A nanobody against a putative pili assembly chaperone from Cyanobium

The surface covered by the binder lay mainly on two helical stretches of the target, a putative Gram-negative pili assembly chaperone from an unclassified Cyanobium, possibly represented here by one domain. It offered exposed leucine and phenylalanine side chains among charged residues. The binder was a nanobody of 122 residues. All structures and outcomes came from computational prediction rather than measurement, and real binding may differ.

Target sequence: MGSERPCVSLCSESLLGSLCREADRLWQRCRSLAGALERCMDPHLRARLSAELADLQRRRGELERLARAWHRRGGLDPLLLAFLAEISSRSIGRGVGEAL

Starting nanobody sequence: QVQLQESGGGLVQAGGSLRLSCAASGTSYYIYVSGWYRQAPGKERELVAGIMILKPTEYADSVKGRFTISRDNAKNTVYLQMNSLKPEDTAVYYCAVFIFEYFGGGIYGTYWGQGTQVTVSS

Folding the sequences together gives this model.
């Protein structure tokens, strides 16, 4: 059972840190769905997976726009905002390499 | 446990140069986002320069053209080359490493160095 209090050198969490982790989770989910689509032969399952991927990509676009708007406004850590924008727009790949 | 070792600070005359180093140890995890921050007496800590992987990404306006951030992945070390130093650059400089991405271990965190003093005399 870990400590309830973060130590000075180990764990400090902020809103931006939480958003970056969420953007990472969205990116990983999109990669997983893209991989599943490469292996799926069933047209009905492919349609469902594609719709789910499209929804997640829309959410990523929202995060990217938010990060860039906050970066322009100032007042928050610009490095973490730049990272949030980067991972939200990062290529998800298509299992066999970049399609873009 | 991730530990950061900062070095390279000190006293220098205006117009001089220093190179700060921040070596990460105690981890085999890939570090994607890191940066140098500084805090002068009576002021808030501010980002000086940031780097994602090997791409310098952010510089404070007051240091653009004078400071360069870089990273050596083989040594897991981030550098800040500071040229044309001014008395206004006097501060404690901190390196920070941010691990937000999930890869196999679930280690997330923000890690700070102990700080290194940079003093620029007139």

Residues were numbered sequentially along each chain, without an antibody numbering scheme. Every mutation was made in the binder, on the running best design, and CDR1 to CDR3 denote its binding loops.

The first design combined Ser34Ala, Gly35Asp, Tyr108Lys and Tyr111Trp. In CDR1, Ser34 and Gly35 had grazed target Leu79; in CDR3, Tyr108 had rested on target Arg21 and Tyr111 had no stable contact. Predicted affinity fell far below that of the running best. No reliable pose emerged. A charge beside Leu79 may have been costly, but the mutations could not be separated.

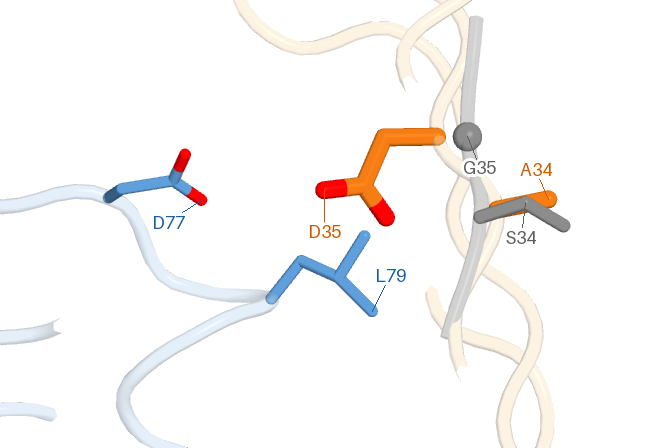
Gly35Asp and Ser34Ala are overlaid on the earlier pose near target Asp77 and Leu79, with old side chains gray, new ones orange and target residues blue. These views use one predicted model apiece and draw its polar contacts as dashes; the text counts only contacts that most of the models share.

Met52Leu, Ile53Pro, Leu54Ser and Glu58Ile altered CDR2. Met52 had covered target Ala82, Phe83 and Glu86, while Glu58 had hydrogen-bonded to His71 and touched Pro78, Leu79 and Ala82; the other two lacked stable contacts. The variant performed better than the running best in the model and replaced it. In a shifted pose, Leu52, Ile58 and binder Phe98 met target Leu79, and Pro53 met Phe83. Together, the mutations probably gave this hydrophobic patch a better-matched cover.

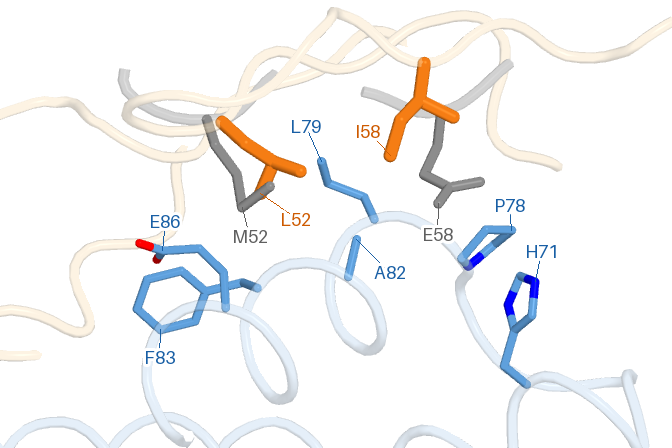
Met52Leu and Glu58Ile are shown with target His71, Leu79, Ala82 and Phe83.

Ser34Leu, Leu52Val, Ile58Leu and Gly109Arg followed. Leu52 had lain against target Leu79, Ala82 and Phe83, Ile58 against Leu79, and Ser34 at its edge; Gly109 had no stable partner. Predicted binding was much weaker than that of the running best. Val52 and Leu58 kept those contacts, but the pose moved and binder Phe100 lost target Gly17 and Leu80, perhaps loosening the CDR3 anchor.

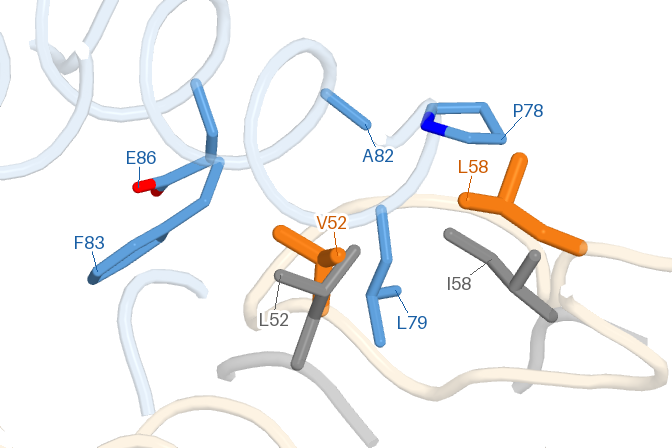
Leu52Val and Ile58Leu are shown with target Leu79, Ala82 and Phe83.

Ile58Ser, Phe100Trp, Ile107Val and Thr110Lys came next. Ile58 had touched target Leu79, and Phe100 had bridged the helices through Gly17, Cys20, Leu80 and Phe83. Thr110 had brushed Ser9, while Ile107 had no stable contact. Modelled binding dropped sharply. Lys110 formed a salt bridge with target Asp77, but in the altered pose Ser58 left Leu79 and Trp100 lost Gly17 and Leu80. The ion pair apparently could not repay the lost packing.

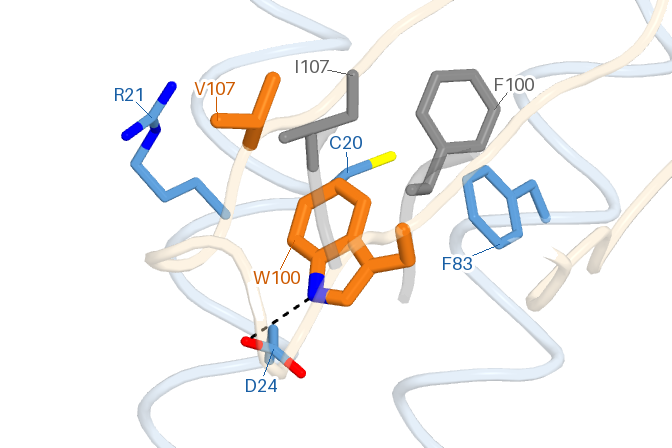
Phe100Trp and Ile107Val are shown with target Cys20, Arg21, Asp24 and Phe83, the old binder overlaid on the new pose.

Tyr32Arg replaced a CDR1 residue with no stable target contact. The mutation increased predicted affinity and was carried forward. Arg32 lay near target Arg90, a like-charge pairing that did not explain the gain.

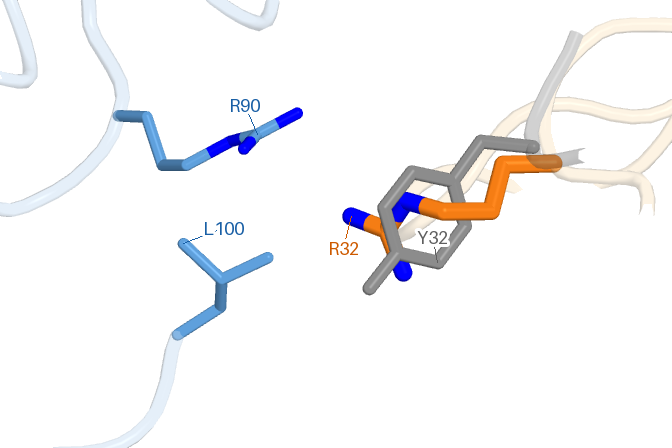
Tyr32Arg is shown with target Arg90 and Leu100.

Val33Thr and Tyr108Asp changed a valine resting on target Leu79 and Phe83 and the tyrosine on Arg21. The pair was likely a setback, according to the model. Asp108 formed a salt bridge with Arg21, but Thr33 lost Phe83, and binder Glu101 lost both Phe83 and its salt bridge to target Arg90. A hydroxyl may have suited the hydrophobic patch less well than valine's methyl group.

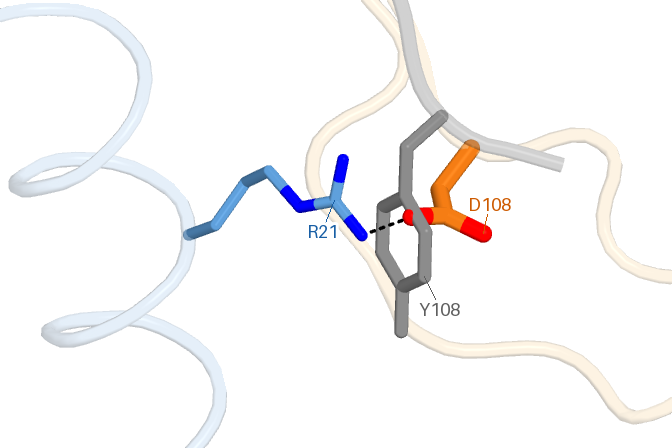
Tyr108Asp is shown with target Arg21.

Gly35Arg, Gly50Asp, Ile51Thr and Phe100Tyr altered three residues bordering target Leu79 and the ring between the helices. Predicted affinity was greatly diminished relative to the running best. The model found no dependable pose. Replacing two glycines with charged side chains could have crowded the interface or disturbed the nanobody's fold.

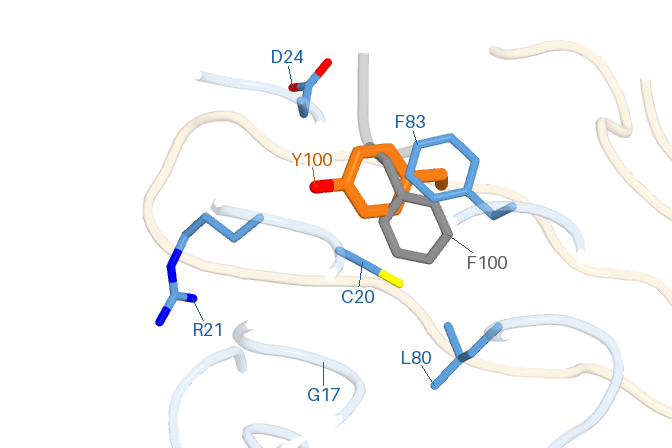
Phe100Tyr is shown with target Gly17, Cys20, Leu80 and Phe83.

Ser54Leu and Tyr102Arg were then combined. Ser54 had only skimmed target Glu86, and Tyr102 had made backbone hydrogen bonds to Asp24 and Gln28. The variant outperformed the running best in prediction and succeeded it. The restored Leu54 reached target Glu86, Arg90 and Glu98, presumably using the nonpolar stems of their side chains. Arg102 preserved the backbone bonds. Elsewhere, binder Arg45 paired with target Glu13, and Tyr108 hydrogen-bonded to Asp24.

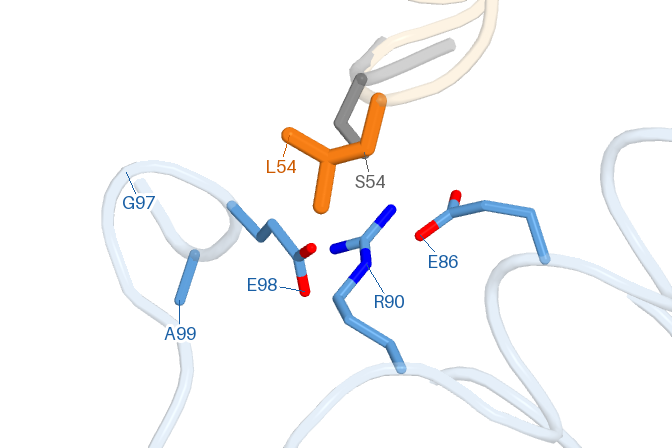
Ser54Leu is shown with target Glu86, Arg90 and Glu98.

Ile51Arg and Leu52Asp replaced a residue at the edge of target Leu79 and its neighbour on Leu79, Ala82 and Phe83. Computed binding was far weaker than for the running best, with no credible pose. Burying aspartate against those nonpolar residues would probably strip it of water without offering a partner.

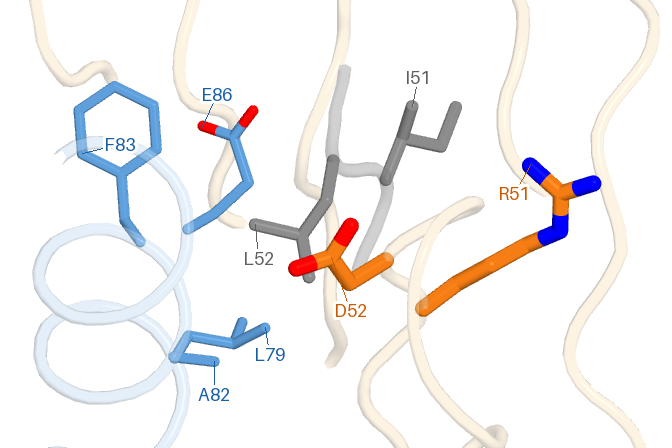
Leu52Asp and Ile51Arg are shown with target Leu79, Ala82, Phe83 and Glu86.

Val33Ala and Leu54Ser shortened the side chains on target Leu79 and Phe83 and on Glu86, Arg90 and Glu98, respectively. Binding dropped in the model. Ala33 kept only Phe83, Ser54 held no stable contact, and the salt bridge to target Glu13 disappeared. Either loss of packing could have contributed.

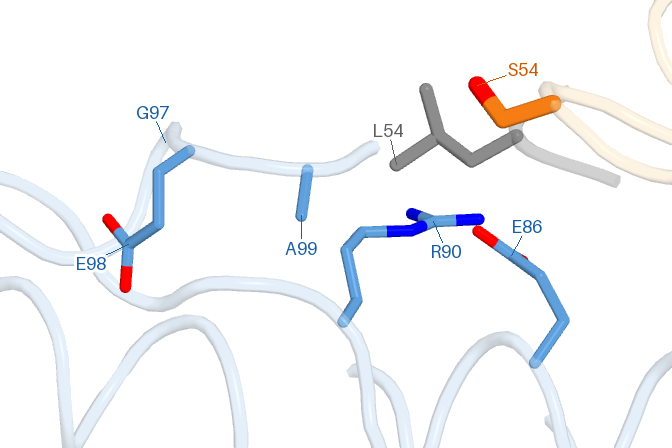
Leu54Ser is shown with target Glu86, Arg90 and Glu98.

Gly50Glu changed a glycine that lay just within reach of target Leu79. It greatly decreased predicted affinity. Glu50 barely met target Pro78, Leu79 and Ala82, while the binder shifted and its framework residues Tyr37 and Arg45 lost Asp77 and Glu13. As with the earlier aspartate, the site seemed to lack room for an acidic side chain.

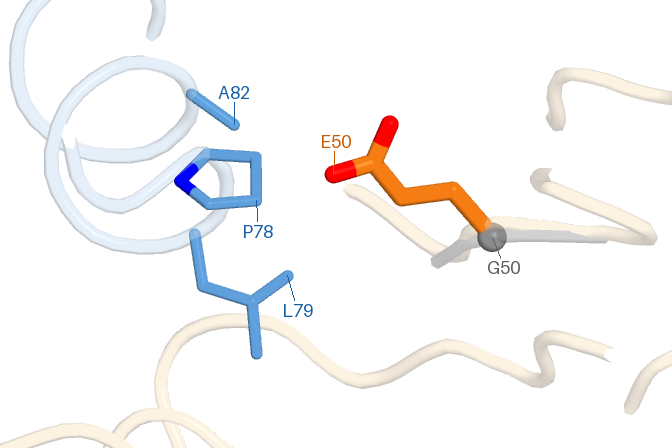
Gly50Glu is shown with target Pro78, Leu79 and Ala82, the old binder overlaid on the new pose.

Phe100His exchanged the ring seated on target Gly17, Cys20, Leu80 and Phe83. The model marked it as a major setback. The pose changed, leaving His100 only grazing target Asp24 and Gln28. The smaller, more polar ring was probably a poor match for the nonpolar seat.

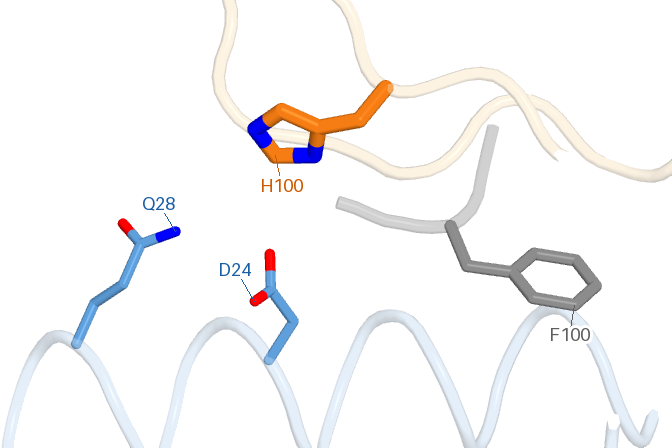
Phe100His is shown with target Asp24 and Gln28, the old binder overlaid on the new pose.

Arg32Asp reversed the charge of a residue then lying near target Arg90 and against Leu100. Predicted affinity fell well short of the running best. Rather than pairing with Arg90, Asp32 ended up near target Asp24 in a displaced pose. The acidic residues on this face may have favored a positive charge at this position.

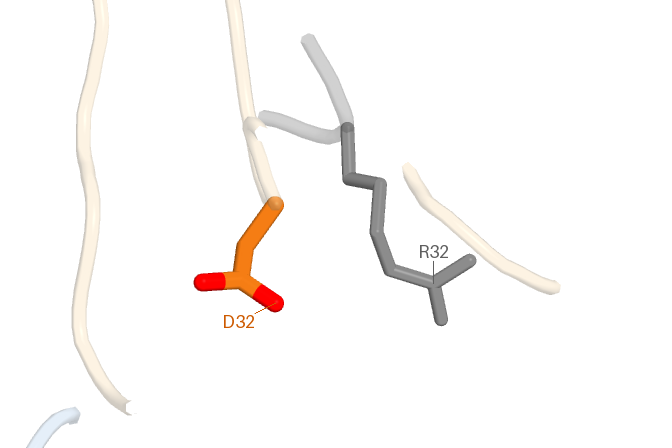
Arg32Asp is shown with the old binder overlaid on the new pose and no target residue close enough to draw.

Ile58Val, Phe98Ile, Arg102Leu and Tyr108His spanned both helices. Ile58 had touched target Leu79, Phe98 both Leu79 and Leu80, Arg102 Asp24 and Gln28, and Tyr108 Arg21 and Asp24. The variant performed far worse than the running best in the model, which could not place it with confidence. Trimming several packing residues together was a plausible cause.

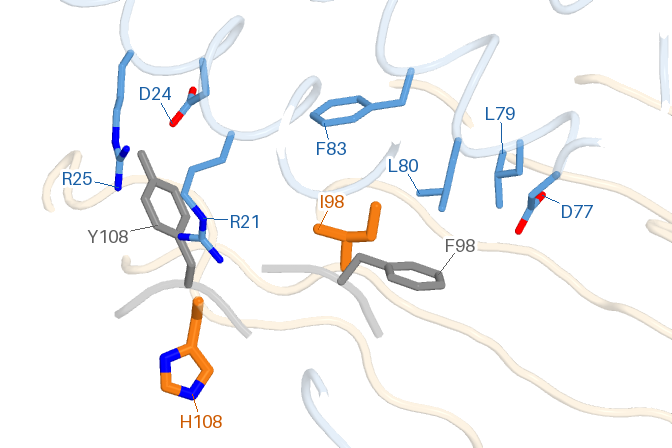
Tyr108His and Phe98Ile are shown with target Arg21, Asp24, Leu79 and Leu80.

Phe100Tyr, now alone, added a hydroxyl to the ring on target Gly17, Cys20, Leu80 and Phe83. Predicted binding was much weaker than that of the running best. The binder moved, and Tyr100 rested on target Asp24 instead. Taken with histidine and tryptophan, this suggested a seat that tolerated neither added polarity nor added bulk.

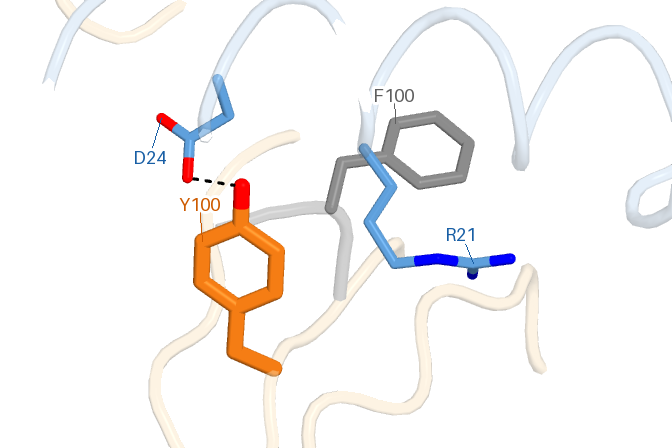
Phe100Tyr is shown with target Arg21 and Asp24, the old binder overlaid on the new pose.

Ile51Tyr and Leu52Phe enlarged the residue bordering target Leu79 and the one covering Leu79, Ala82 and Phe83. Modelled binding fell steeply. Both kept their partners, but the pose shifted, with binder Pro53 losing target Phe83 and Leu54 losing Glu86. The rings may have pushed CDR2 out of position.

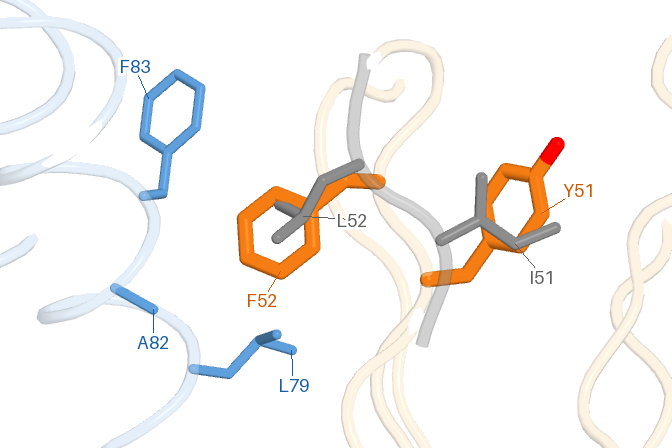
Leu52Phe and Ile51Tyr are shown with target Leu79, Ala82 and Phe83.

The best design overall was the one obtained with Ser54Leu and Tyr102Arg. It differed from the start by Tyr32Arg, Met52Leu, Ile53Pro, Glu58Ile and Tyr102Arg, and was predicted to bind far better, with a confidently modelled interface.

Final nanobody sequence: QVQLQESGGGLVQAGGSLRLSCAASGTSYYIRVSGWYRQAPGKERELVAGILPLKPTIYADSVKGRFTISRDNAKNTVYLQMNSLKPEDTAVYYCAVFIFERFGGGIYGTYWGQGTQVTVSS

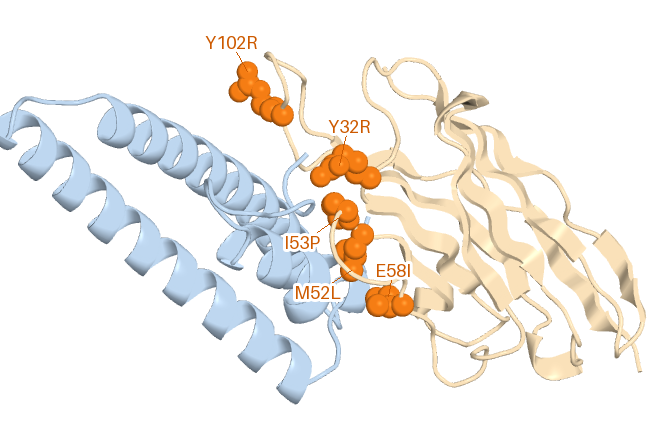
The final complex is shown with the target pale blue, the binder pale orange and side chains differing from the start as orange spheres.

The predictions favored a close-fitting hydrophobic cover for target Leu79, Leu80, Ala82 and Phe83, supplied by binder Val33, Leu47, Leu52, Pro53, Ile58 and Phe98, although these were not tested singly. The clearest preferences were phenylalanine at binder position 100, glycine rather than glutamate at 50, and arginine at 32. Around this core, the favored design placed Leu54 along target Glu86, Arg90 and Glu98, and had hydrogen bonds from Tyr37 to Asp77 and from Arg102 and Tyr108 to Asp24. Binder Arg45 and Glu101 formed salt bridges with target Glu13 and Arg90. The predictions argued against charges beside Leu79, extra bulk at binder positions 51 and 52, polar or larger rings at 100, and trading hydrophobic packing for a new salt bridge.